The target is a nuclear transport factor 2 family protein from Pseudomonadota. Its binding site centres on a loop rich in tryptophan and proline, flanked by acidic residues and a hydrophobic helical patch.

Target sequence: MARWTDRLRALLRRDEPGVDPDGFGQSLADDLRFLHRFRRCRRRAVTWRTPTAAERAAIDGDPVIGRFGDDTVALAQVDGRRWIVRDRVWHGWPDPPEFAFFAVEPDGTIWAGADFDRWPAAWRRP

Starting binder, a minibinder of four helices: SGYDYLSLAEILAYRAAQEYYKVKLGPEYERAFASSKRRLFRALARGDRRAAYRVLREYLEYARRALKPYVPEEQFERYAASQRRRVRRALARR

Structure prediction before any mutation:
């Protein structure tokens, strides 16, 4: 169960520098950096796993990542970073890609983020 | 969409579209969507397939009318088909 005060705080923080709620940075440079990093990520051989209920709840509560998509469908650990895939069960118009990807540093910094529809061939879905 | 992932140009185009439709459709559409999303999540939490599909149908009927002046019918039908698939998948996970 998401706490309503936490949701309000997340909304008030969506303009913070570094990451846009839509999975993109606040500047062209951030967008290019994320795109470059995602291109590298999609070439990696990854065996994704299904998250636990506790992990799903924790990610739902993340003030940035929790605003992209409706649920967490895949997790992996790659190069010391946590890789996360969120899916969009329900989205209004205009329709973004179905999935949101994040690669997160141990300190919580988002190293890469991208929206996508088709899973890379190198990724093995849970 | 059929992209592997968005290019920079597509990212910028999507953000521009978000702002355009926010202005054209206004808060009434945003409230209708938010209400539908709450109802959908309640139905999903209960595993209530009938309620979930009813919410989706009612929303898509409303959205079709609201978007008709701006969005070609074929494009809207692709969006609607995508939404039906996503809800079906979410129900299967319950």
């Amino acid at each position: 169960m998401a706490r309503w005060t936490d949701r309000l705080r997340a909304l008030l923080r969506r303009d913070e520098p570094g990451v846009d709620p839509d999975g993109f940075g606040q500047s062209l440079a951030d967008d290019l950096r994320f795109l470059h990093r995602f291109r590298r990520c999609r070439r990696r051989a990854v065996t994704w796993r299904t998250p636990t209920a506790a992990e799903r709840a924790a990610i739902d509560g993340d003030p940035v990542i929790g605003r992209f998509g409706d649920d967490t469908v895949a997790l992996a650990q790659v190069d010391g970073r946590r890789w996360i895939v969120r899916d969009r069960v329900w989205h209004g118009w205009p329709d973004p890609p179905e999935f949101a990807f994040f690669a997160v540093e141990p300190d919580g910094t988002i190293w890469a983020g991208a929206d996508f529809d088709r899973w890379p061939a190198a990724w093995r879905r849970p | 969409s059929g992209y592997d992932y968005l290019s920079l140009a597509e990212i910028l185009a999507y953000r521009a579209a978000q702002e355009y439709y926010k202005v054209k459709l206004g808060p009434e559409y945003e409230r209708a969507f938010a209400s539908s999303k709450r109802r959908l999540f309640r139905a999903l939490a209960r595993g209530d397939r009938r309620a979930a599909y009813r919410v989706l149908r009612e929303y898509l009927e409303y959205a079709r009318r609201a978007l008709k002046p701006y969005v070609p019918e074929e494009q809207f039908e692709r969006y609607a088909a995508s939404q039906r698939r996503r809800v079906r998948r979410a129900l299967a996970r319950r």

All structures and binding effects here are computed predictions, and none has been measured. Each variant is made from the best design so far, the incumbent, and compared with it.

Should Y5F/L6G be considered a gain-of-binding variant?

Result: Yes, it is predicted to gain binding and becomes the incumbent. The pose shifts, and binder position 5, in the N-terminal loop, leaves target L35, F38 and R39 for V19, P97 and D115. G6 gives up leucine's packing on target P97 but hydrogen-bonds to R39 through its backbone. Glycine's flexibility may let the loop resettle, though neither edit is tested alone.

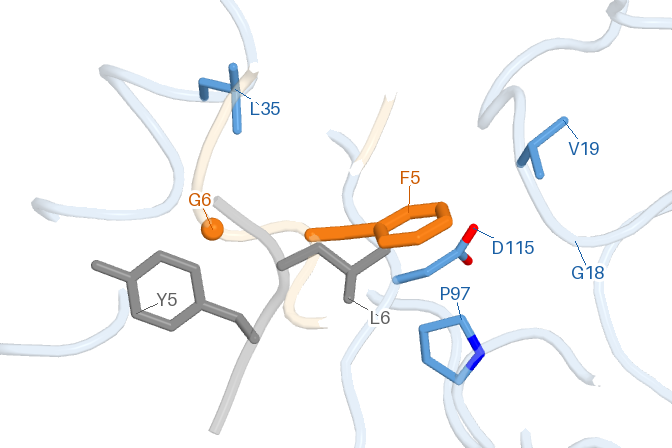
Y5F/L6G near target V19, P97 and D115, with the old binder laid onto the new pose, old side chains gray, new ones orange and target residues blue. Only one of the repeated predictions is pictured each time, with dashes for its possible hydrogen bonds; the description keeps to bonds found in a majority of the models.

Label F5L/Y14R/Y29A as gain, loss or neutral with respect to binding.

Result: A large predicted loss. Binder F5 loses its packing, Y14 on helix 1 leaves target P94 and P96, and Y29 on helix 2 loses its hydrogen bond to the target W93 backbone. No replacement finds a steady contact, and the pose shifts.

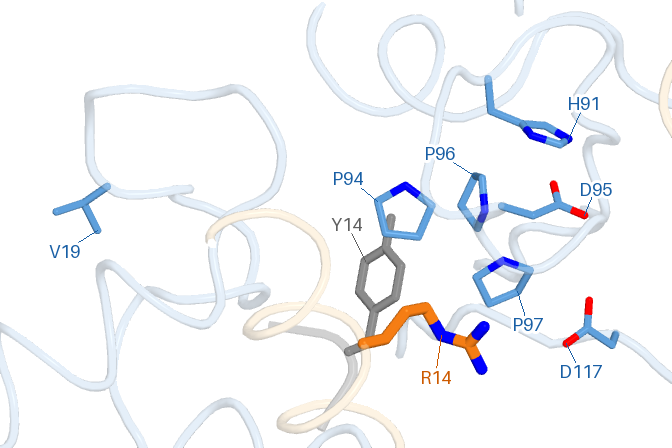
Y14R near target P94, P96 and P97.

Does Y14F/F33L/L67Y hurt binding?

Result: Yes, it is predicted to hurt. Binder F14 still packs on the target prolines but lacks the hydroxyl to bond with P94's backbone. L33 on helix 2 loses target H91, while Y67 on helix 3 adds a bond to target W93's backbone. This mixed exchange does not single out a cause.

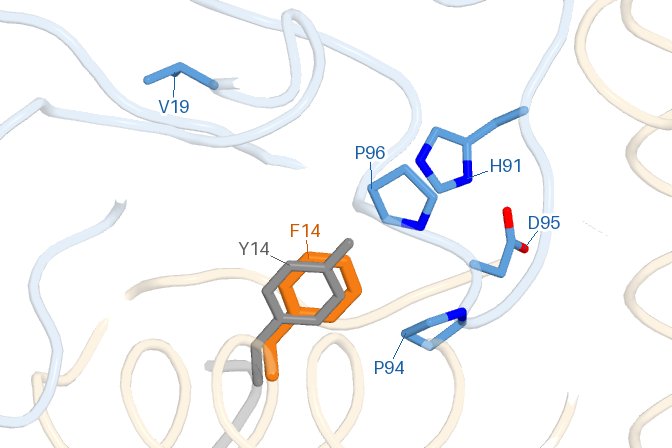
Y14F near target P94, D95 and P96.

Predict the outcome of K37D/R85Y/R86K on complex formation.

Result: Complex formation is predicted to be strongly disfavoured. Binder position 37 on helix 2 loses its salt bridge to target D70, and position 85 on helix 4 loses its bridge to E98, although K86 keeps one to D95. Removing positive charge probably suits this acidic surface poorly.

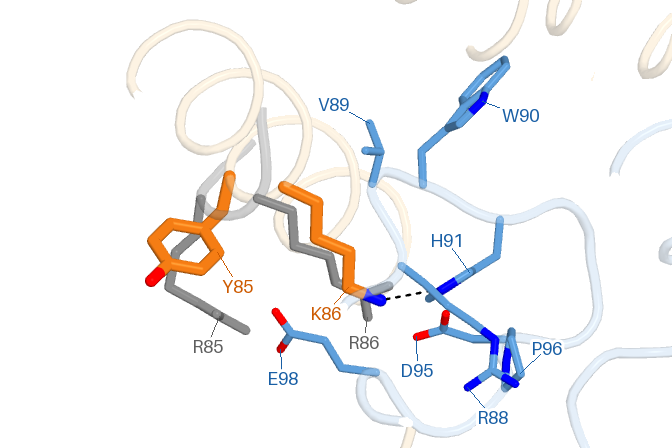
R86K and R85Y near target D95 and E98.

Would Y21H/V71L/R85F tighten or loosen the grip on the target?

Result: Loosen it greatly, by prediction. The smaller H21 on binder helix 1 hydrogen-bonds to target W93 but no longer packs on P94. Binder L71, in a loop, still touches W93, while F85 cannot form arginine's bridge to target E98.

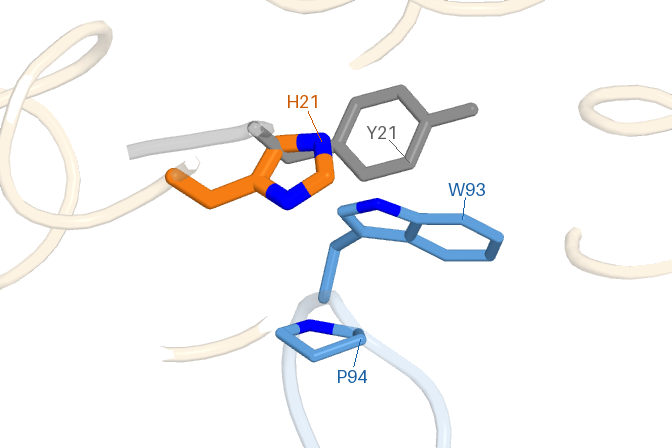
Y21H beside target W93 and P94.

Should I11T/R15W be considered a gain-of-binding variant?

Result: No, it is predicted to lose binding. On binder helix 1, the small, polar T11 loses contact with target L35. W15 packs on target T5 and R9, which apparently does not repay that loss and the broken salt bridges to D20 and D31.

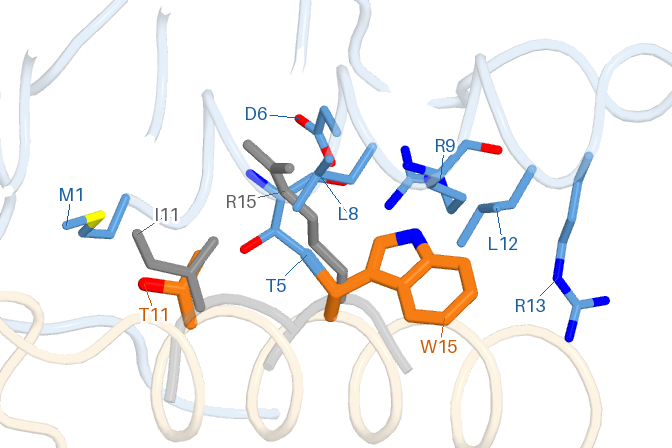
R15W and I11T near target T5, R9 and L12.

Label Y14R/K37Q as gain, loss or neutral.

Result: A large loss is predicted. In a shifted pose, binder R14 packs on target P97 in place of P94 and P96. The uncharged Q37 loses the bridge to target D70 and only grazes W90, so either edit could be responsible.

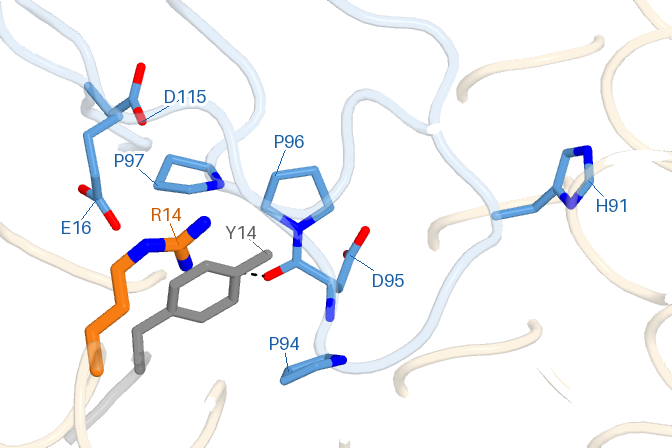
Y14R near target P94, P96, P97 and D115.

Does S1H/L67V/Y79K hurt binding?

Result: Yes, modelled binding suffers badly. Binder H1 scarcely reaches target D117, serine's hydrogen-bond partner, while V67 still packs on W93. K79 on helix 4 gains a bridge to target D95, but binder Y14 and Y29 lose their bonds to the target backbone. Tyrosine's ring may support this loop better than a flexible lysine.

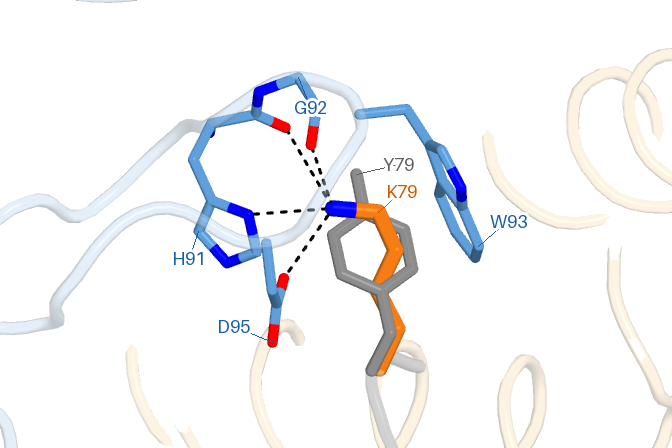
Y79K beside target H91, G92, W93 and D95.

Predict the outcome of F33V/L40A/Q75E on complex formation.

Result: Complex formation is predicted to be favoured, and this variant becomes the incumbent. On binder helix 2, V33 retains only target G92 and A40 still touches W90, while E75 on helix 4 keeps packing on W93. Binder S36 and V55 now meet target W90, and Q83 bonds to V89's backbone. Smaller side chains may let the tryptophan seat better, though the edits share the credit.

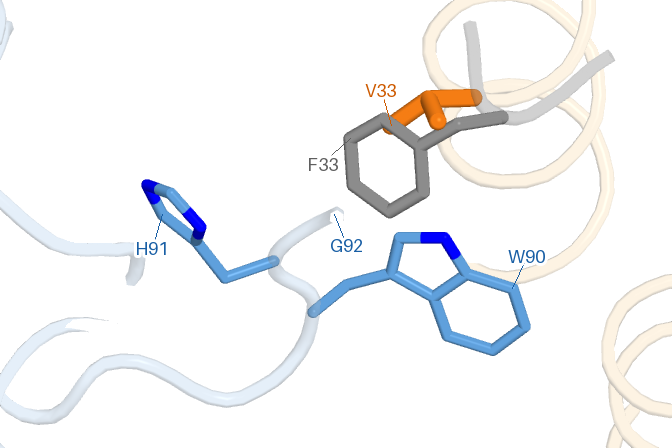
F33V near target W90, H91 and G92.

Would L8Q/E19R/K37T tighten or loosen the grip?

Result: It is expected to loosen it. On binder helix 1, R19 creates a bridge to target D31, but polar Q8 abandons the hydrophobic L28 and L32. Binder T37 loses the bridge to target D70 and the pose shifts, so the new pairing seems insufficient compensation.

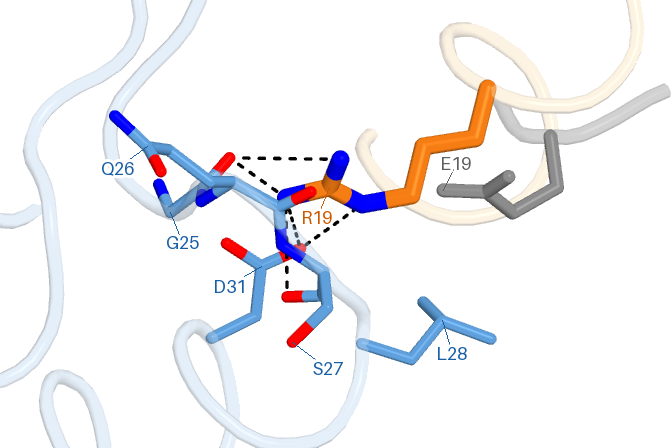
E19R near target G25, S27 and D31, with the old binder laid onto the new pose.

Should Y29S/R89P be considered a gain-of-binding variant?

Result: No, a large loss is predicted, and the complex cannot be modelled with confidence. The edits remove the tyrosine that bonds to target W93 and the arginine that pairs with E98. Proline could also disrupt binder helix 4, but no reliable contacts are available to confirm a cause.

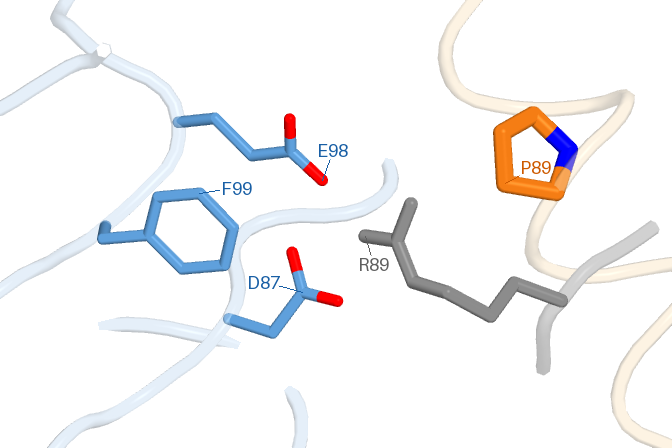
R89P near target D87, E98 and F99.

Label S1D/Q18H as gain, loss or neutral.

Result: Neutral by prediction, so the incumbent stays. Binder D1 loses serine's contacts with target P96, P97 and D117, but binder D4 gains backbone partners nearby. H18 on helix 1 packs on target P94, which glutamine only brushes. These changes may cancel.

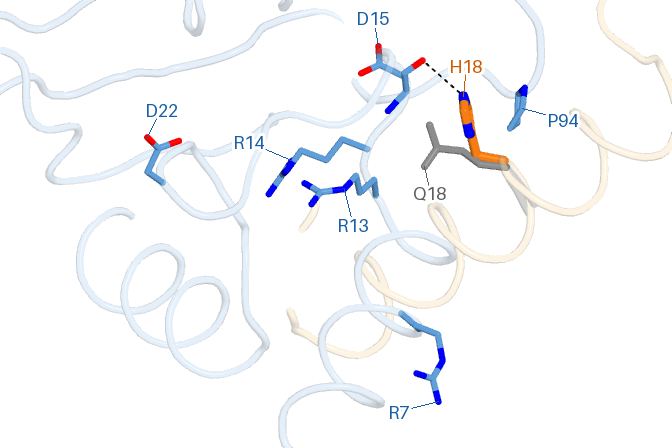
Q18H near target D22 and P94.

Does Q18R/P72S hurt binding?

Result: No, it is predicted to help, and both edits enter the incumbent. Binder R18 packs on target D20 and P94 and bridges to D22, suiting a long cation to an acidic patch. Binder loop position 72 has no steady contact before or after, so arginine is the likelier contributor, though it is not isolated. Binder Y14 loses its bond to target P94 while extending its packing to P97.

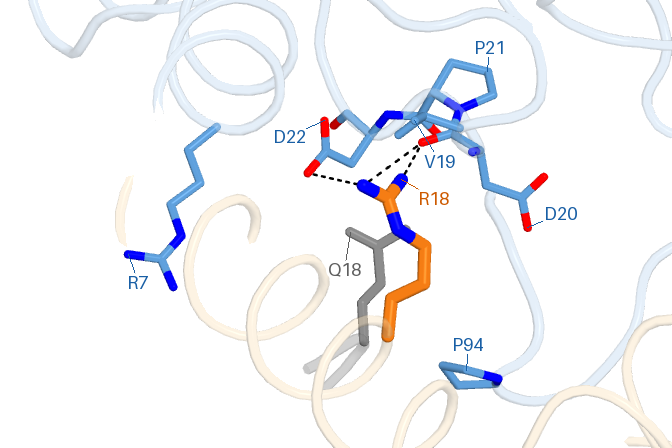
Q18R near target D20, D22 and P94.

Predict the outcome of Y14R/V33R on complex formation.

Result: It is predicted to be strongly disfavoured. Binder R14 bridges to target D22 and D115 but leaves P94 and P96, and R33 loses target H91. Every variant so far with Y14R fares much worse, suggesting that a ring against the prolines matters more than added charge, although other edits always accompany it.

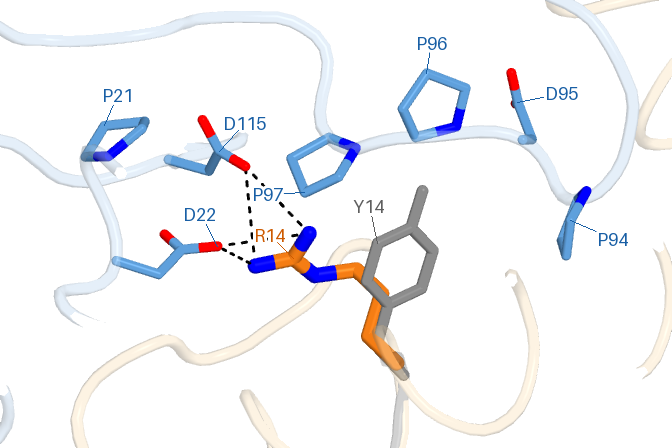
Y14R near target D22, P94, P96 and D115.

Would S1E/R18Q tighten or loosen the grip?

Result: Loosen it, according to the prediction. Binder E1 loses target P96 and D117, Q18 loses the bridge to D22, and the pose shifts. Since an acid at position 1 is tolerated in S1D/Q18H, losing arginine is the likelier cause.

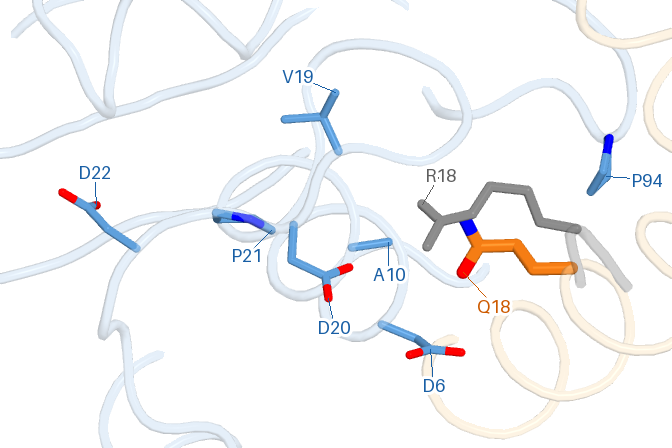
R18Q near target D20, D22 and P94.

Should K37I/Y59M be considered a gain-of-binding variant?

Result: No, predicted binding falls sharply. Binder I37 packs on target W90 but can neither bond to its backbone as lysine does nor pair with D70. M59 on helix 3 also keeps touching W90, though without an aromatic ring. Hydrophobic contact alone appears insufficient here.

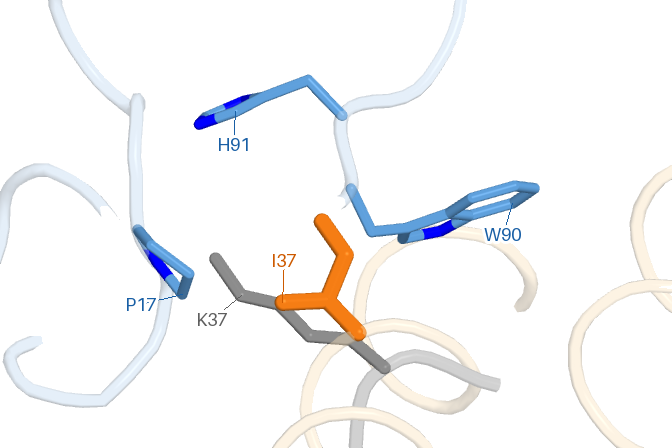
K37I near target P17 and W90, with the old binder laid onto the new pose.

Label K37R/F41M as gain, loss or neutral.

Result: Predicted neutral, leaving the incumbent in place. Binder R37 keeps the bridge to target D70 despite losing the bond to W90's backbone, and M41 on helix 2 preserves packing on D70 and V89. Set against the variants with aspartate, glutamine, threonine or isoleucine at 37, this suggests that positive charge is what counts.

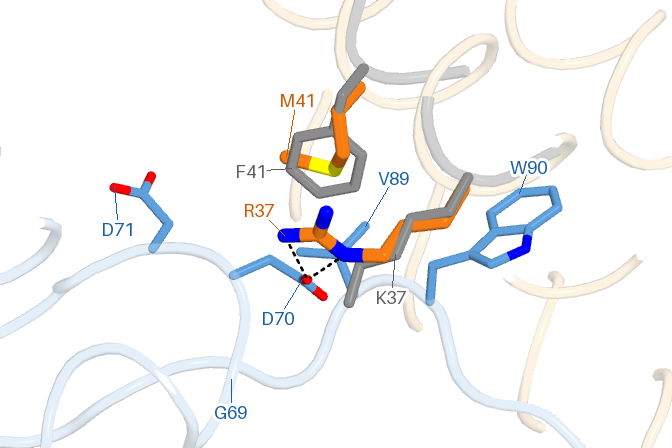
K37R/F41M near target D70, V89 and W90.

Does G6V/Y79A hurt binding?

Result: Yes, a large drop is predicted. Binder V6 gains packing on target F38 and R42, but binder L8 and I11 lose target L35. A79 is too short to retain tyrosine's bond to the target H91 backbone or its packing on G92. Either region could explain the drop.

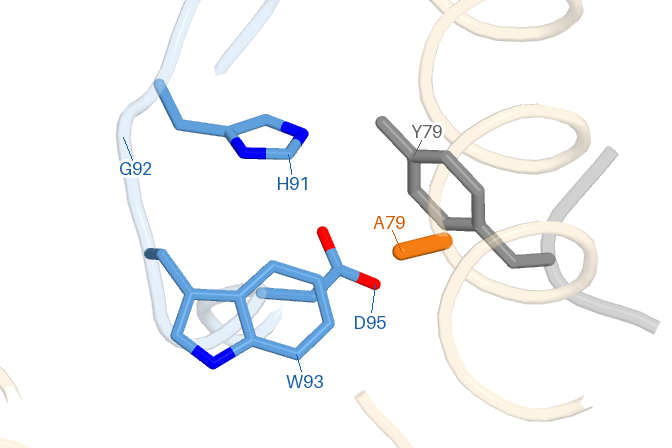
Y79A beside target H91, G92, W93 and D95.

The best design overall carries Y5F/L6G/Q18R/F33V/L40A/P72S/Q75E. It is predicted to bind far better than the start, with a confidently modelled interface.

Final binder: SGYDFGSLAEILAYRAAREYYKVKLGPEYERAVASSKRRAFRALARGDRRAAYRVLREYLEYARRALKPYVSEEEFERYAASQRRRVRRALARR

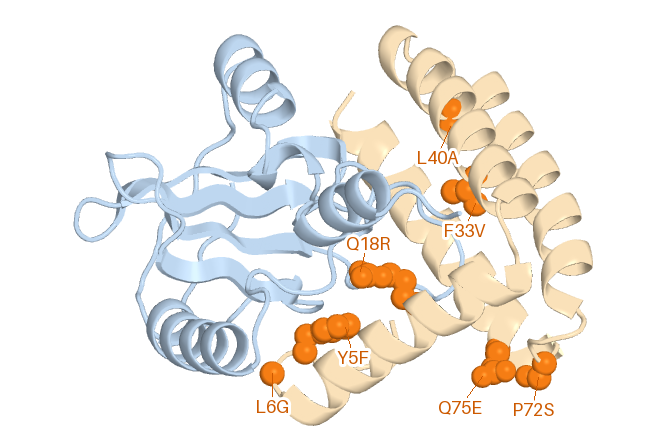
The whole final complex, with the target pale blue, the binder pale orange and side chains that differ from the start as orange spheres.

The predictions favor a binder that encloses the target loop from W90 to P97. Binder tyrosines at 14, 21, 29 and 79 supply rings for packing, with 29 and 79 also bonding to the loop's backbone. Small residues at binder 33 and 40 appear to leave room for target W90, while hydrophobic L8 and I11 cover target L35, and F5 with G6 suits the binder's N-terminal loop.

Around this core, the predictions favor positive side chains facing target acids: binder R15 and R18 toward D22, lysine or arginine at 37 toward D70, and helix 4 arginines, including 85, 86 and 89, toward D95 and E98. They disfavor removing those charges, replacing the tyrosines with charged or small residues, and making positions 8 or 11 polar. Because the edits come in combination, these preferences are inferences, firmest where they recur, as at binder positions 14 and 37.